# Reading a minibinder's interface with a bacterial CYTH protein

The binder covers a surface built mostly from β-strands on its target, a bacterial CYTH domain-containing protein. One region is crowded with charged side chains, another offers strand backbone for hydrogen bonding, and a largely hydrophobic patch reaches onto a neighboring helix. The 85-residue minibinder meets these with a long loop, a short strand and two helices, respectively.

Target sequence: MGLEIERRFLVTDDGWTSHAGPPQPLRQGYLASSAEGITVRMRLRGEDQAWLTLKASADPSGIARHEFEYGIPVSDAEDLWRLAPHRLEKIRYALDLPGGEWVVDCFAEANAPLVLAEVELTRADDALEIPAWCGREVTGQARWSNAVLASDPLQSWGAEERQLWGFR

Starting binder: SRPDKDSDDGGGITDNLSQPPTPEIDRPLIAYAANTLKILEAKIKKLKEAGDNAAEFIRALEAFRRLRRILLRILREELAREAAQ

All structures and binding outcomes here are predictions, with no affinity measurements behind them. Each design is made from, and compared with, the template, meaning the best design so far. Changes are always in the binder, and target residues are marked as such.

## The helical face and its flanking loops

What happens with G10W and R73H? Loop residue G10 makes a backbone hydrogen bond with target G140, while R73, in helix 2, touches target P73 and forms a salt bridge with target D76.

Result: The calculation strongly disfavors this design and finds no reliable pose. Tryptophan may crowd the loop, or the salt bridge may be missed.

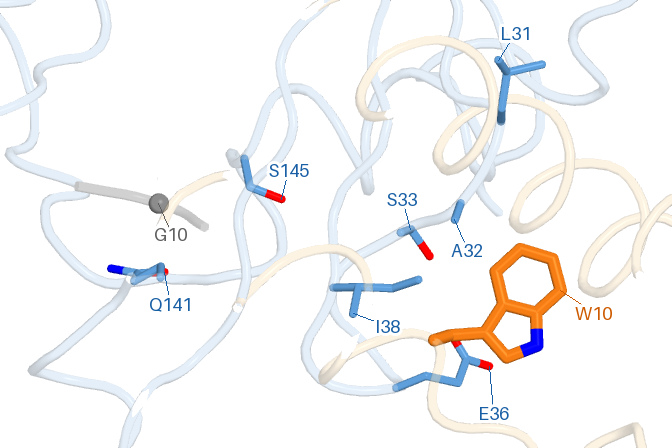
G10W laid onto the template's pose, with the old residue gray, the new one orange, and target residues including I38, Q141 and S145 blue. In every panel, a dashed line is a polar contact in that particular model; some don't hold up in repeat predictions, and the text doesn't count them.

How do P21S, Y32N and L71H fare? Loop residue P21 has no steady contact, and L71 in helix 2 grazes target L52 and L54. Y32, in helix 1, rests against target A56, H66 and F68, hydrogen-bonding to the histidine.

Result: This is a far poorer predicted binder, with no dependable placement. Making all three side chains more polar probably erodes hydrophobic packing.

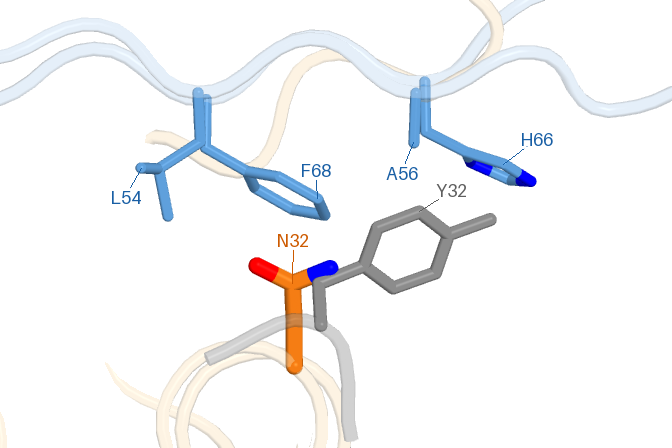
Y32N laid onto the template's pose, beside target L54, A56, H66 and F68.

What follows from D26T and I74A? D26, in helix 1, has no steady partner, while I74, in helix 2, lies against target Y70.

Result: The modelled interaction gets stronger, and this becomes the template. T26 hydrogen-bonds to target Y70, which A74 still touches. Helix 1 trades some contacts, with I25 replacing P28 against target F68. The new bond and the smaller side chain may together seat the helices better.

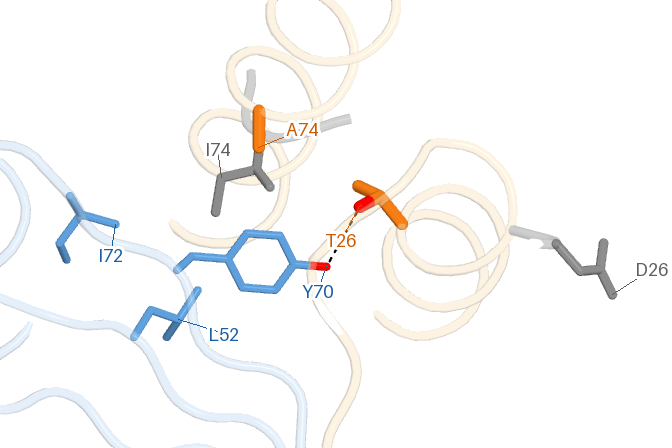
I74A and D26T with target L52, Y70 and I72.

## The loop in the charged region

What do D4I, D6Q and S7N do? The D4 backbone bonds to target R43. D6 forms salt bridges with target R43, K90 and R92, and S7 hydrogen-bonds to target E6 and N146.

Result: The design scores far below the template. I4 touches target R43 and Q6 hydrogen-bonds to it, but the salt bridges vanish and N7 makes only glancing contact. Lost charge pairing and lost serine bonds are plausible causes.

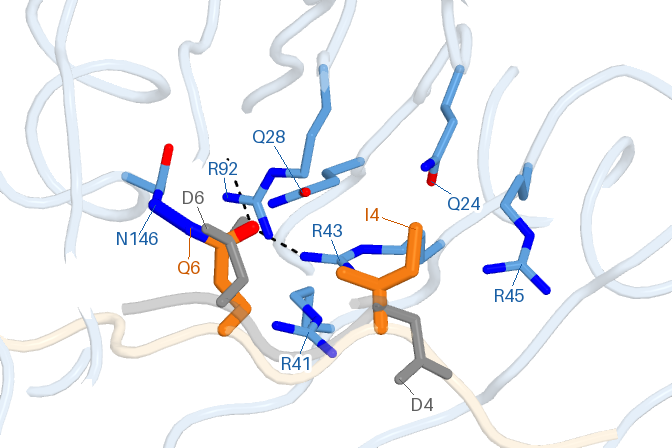
D6Q and D4I among target Q28, R43, R92 and N146.

And D6I with S18P? Besides its salt bridges, D6 hydrogen-bonds to target Q28 and N146. S18, in the loop after the strand, brushes target E67.

Result: The pair is computed to be very unfavorable. The pose shifts, leaving I6 without steady contact and P18 against target E69. Isoleucine probably suits this polar site poorly, though proline may also redirect the backbone.

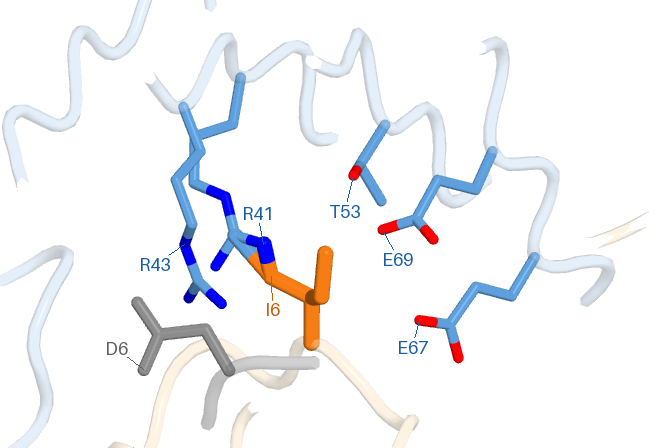
D6I near target R41, R43 and T53, with the old binder laid onto the new pose.

## The strand, loops and helix 2

How does the interface respond to L17Q, R59V and F64M? L17, just past the strand, lies against target R65 and H66. In helix 2, R59 skims target L83 and F64 contacts target L31.

Result: The modelled interaction gets much weaker, and no trustworthy pose emerges. Losing leucine's nonpolar surface or phenylalanine's ring may loosen the packing.

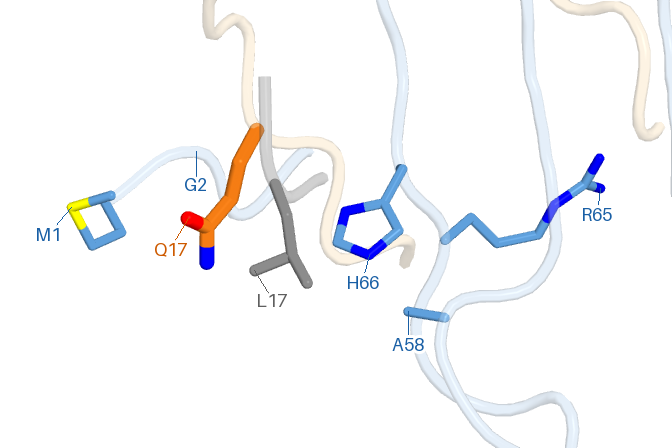
L17Q beside target M1, R65 and H66.

What about S1G and P3K, at the binder's N-terminus? S1 only grazes target E101 and E120, as P3 does target Q24, R43 and R92.

Result: The design scores level with the template, which is kept. Neither new residue has a steady contact, although D4 gains a salt bridge with target R45. These positions seem to contribute little.

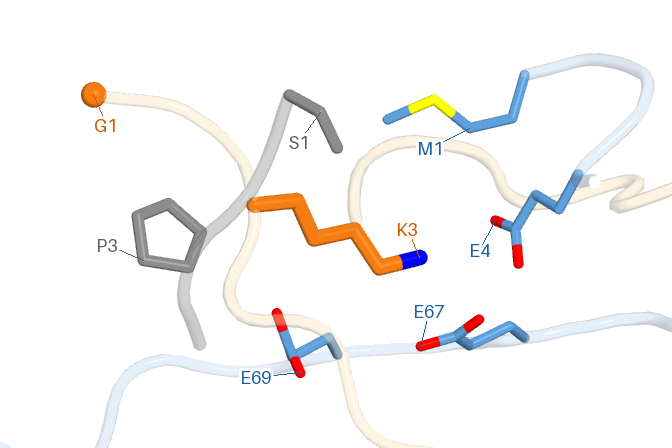
P3K and S1G with target E4, E67 and E69, the old binder laid onto the new pose.

Where do S7T, I13F and L17K lead? S7 bonds to target E6 and N146, strand residue I13 touches target L3 and I5, and L17 meets target R65 and H66.

Result: They give a much poorer predicted binder that cannot be placed reliably. Added bulk may crowd the loop or strand, and lysine may be repelled by target R65.

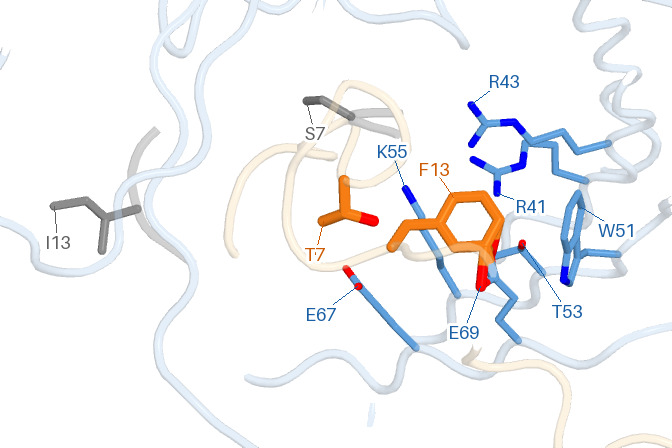
S7T and I13F, shown with target R41, R43, K55 and E67.

What is the effect of G12N, F64I and I70Y? G12, just before the strand, pairs its backbone with target E6. In helix 2, F64 meets target L31, and I70 meets target D76 and L80.

Result: The set is heavily disfavored by the calculation, with no settled pose. The backbone pairing may need glycine's flexibility, or the reshaped helix face may fit badly.

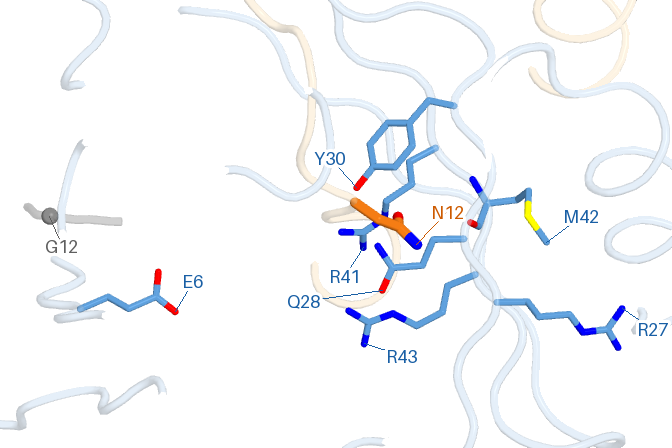
G12N laid onto the template's pose, with target E6, Y30 and R41.

How do L17V and L67R compare with the template? L17 bonds through its backbone to target R65 and touches target H66. L67, in helix 2, sits against target V40 and L52.

Result: The design scores far below it and lacks a credible pose. Burying arginine among hydrophobic residues is probably costly, and the shorter valine may also lose packing.

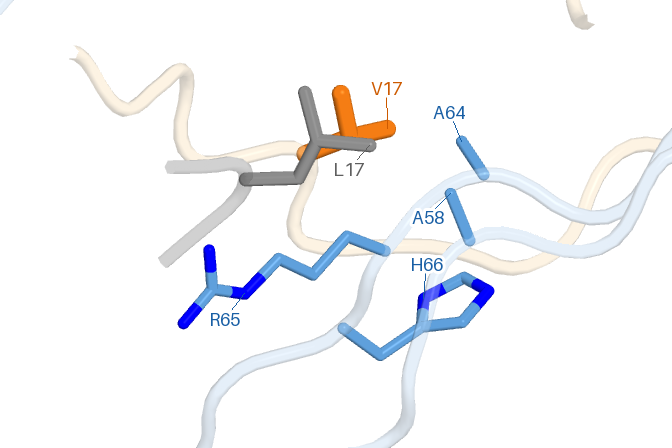
L17V near target A58, A64, R65 and H66.

What comes of D8N, D15L and I25V? Loop residue D8 forms salt bridges with target R41 and K55. Strand residue D15 pairs its backbone with target I63 and R65, and I25, in helix 1, touches target F68.

Result: The modelled interaction is essentially unchanged, so the template stays. N8 loses the salt bridges, L15 gains target M1 but loses the bond to target I63, and V25 keeps its contact. Gains and losses may cancel.

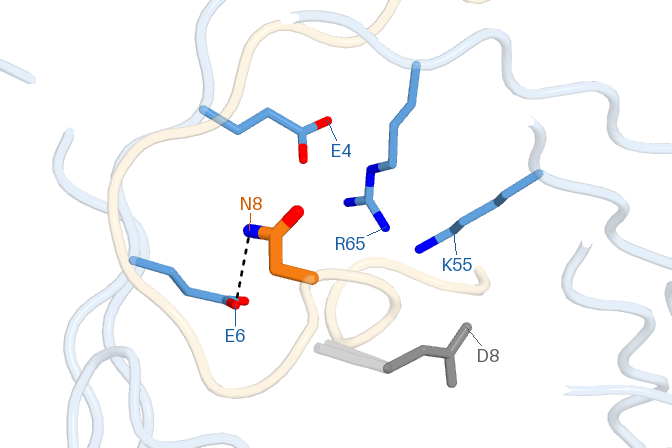
D8N with target E4, E6, K55 and R65, the old binder laid onto the new pose.

How about D9N, D15I and L37I? Loop residue D9 forms a salt bridge with target R65. D15 touches target A64 alongside its backbone pairing, and L37, in helix 1, has no steady contact.

Result: The design is favored by the calculation, and all three changes carry forward. I15 nestles against target M1, I63 and A64 with its backbone pairing intact, while N9 loses the salt bridge and I37 remains unengaged. Isoleucine's β-branching suits strands, perhaps explaining why it preserves a bond that leucine loses, though the accompanying changes differ.

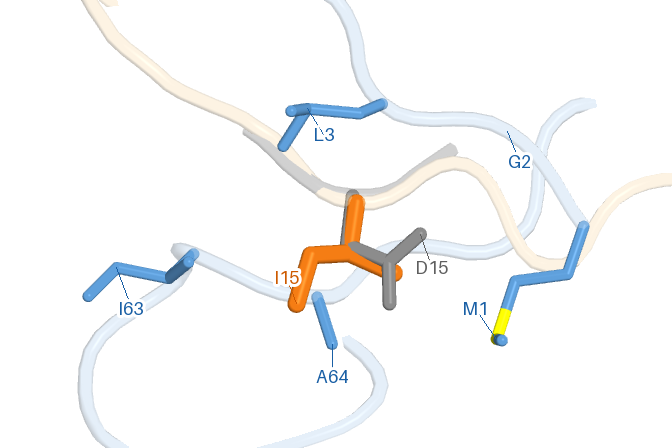
D15I among target M1, L3, I63 and A64.

## The N-terminal loop and the helix pair

What happens with K5I, L29P and A63I? Loop residue K5 forms a salt bridge with target E4. L29, in helix 1, contacts target L54, F68 and Y70, and A63, in helix 2, contacts target L31 and L83.

Result: The combination is computed to be highly unfavorable, and its pose is uncertain. Proline may disrupt helix 1, though the lost charge or extra bulk at position 63 could also matter.

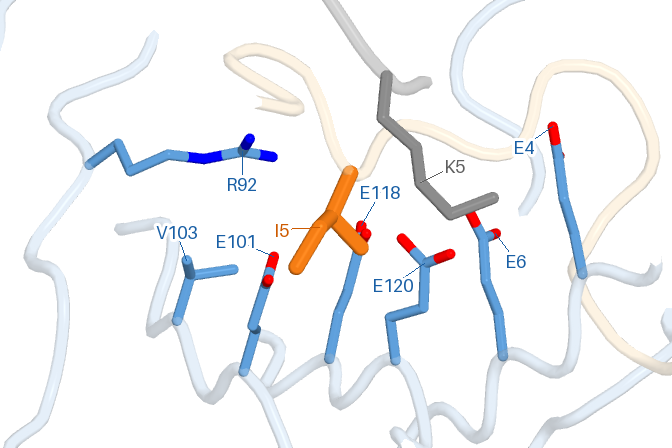
K5I near target E4, R92 and E120.

How do D4F, S7T and A74P fare? In the loop, D4 now forms a salt bridge with target R43, and S7 bonds to target E6 and N146. A74 touches target Y70.

Result: Predicted binding is much weaker, with no convincing pose. Proline may distort helix 2, and the larger loop residues may disturb the polar network.

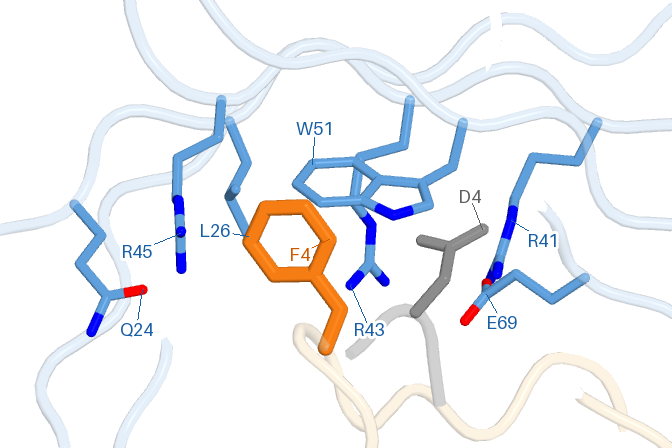
D4F beside target R43, R45, W51 and E69.

What do R66L, R73N and E78I do in helix 2? R66 lies along target D79 and L80, forming a salt bridge with the aspartate. R73 pairs with target D76, and E78 grazes target Y70.

Result: This is a better predicted binder and becomes the template. Both salt bridges go, but L66 keeps the packing, N73 has no steady contact, and I78 stays marginal. I70 gains target I72, and L71 gains target L52, so closer hydrophobic packing may outweigh the lost charge pairs. Tolerance of R73N also points toward G10W as the likelier problem in the first design.

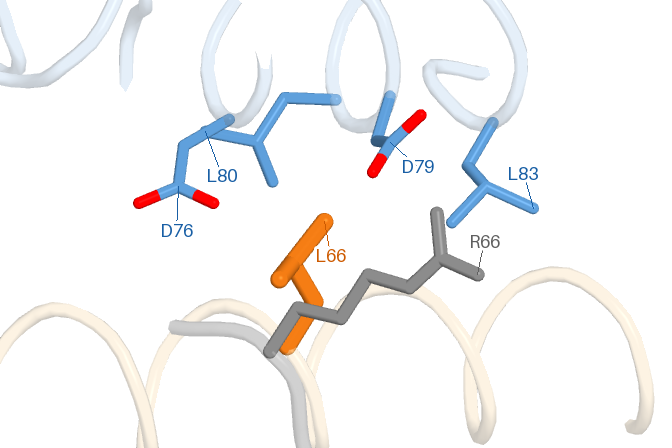
R66L with target D76, D79, L80 and L83.

## The whole interface

The best design carries D9N, D15I, D26T, L37I, R66L, R73N, I74A and E78I. It scores far above the start, and its interface is confidently predicted.

Final binder: SRPDKDSDNGGGITINLSQPPTPEITRPLIAYAANTIKILEAKIKKLKEAGDNAAEFIRALEAFRLLRRILLNALREILAREAAQ

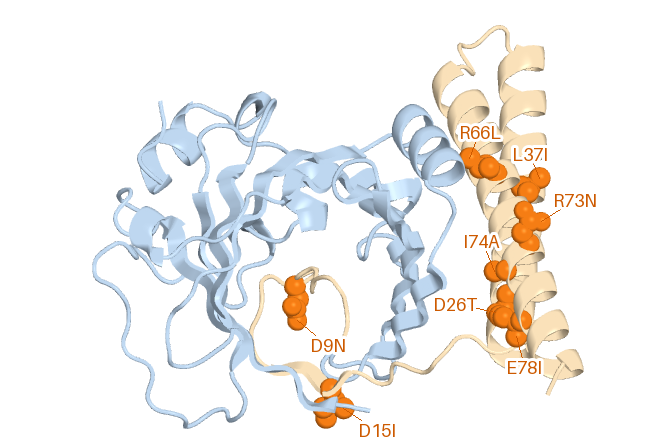
The final complex, with the target pale blue, the binder pale orange and changed side chains as orange spheres.

Since changes always come in groups, preferences at single positions are inferences. In the binder's loop, the predictions favor charged or polar residues at D4, K5, D6 and S7, and glycine at positions 10 and 12. Along the strand, they favor intact backbone pairing supported by aliphatic I13, I15 and neighboring L17.

On the helices, they favor hydrophobic or aromatic side chains at L29, Y32, F64, L66, L67, I70 and L71, small ones at A63 and A74, and a hydrogen-bonding T26 facing target Y70. Salt bridges from binder positions 9, 66 and 73 appear dispensable. The predictions disfavor designs that put bulky residues into the loop's close contacts, proline at helix positions 29 or 74, or polar and charged groups against the target's hydrophobic patch.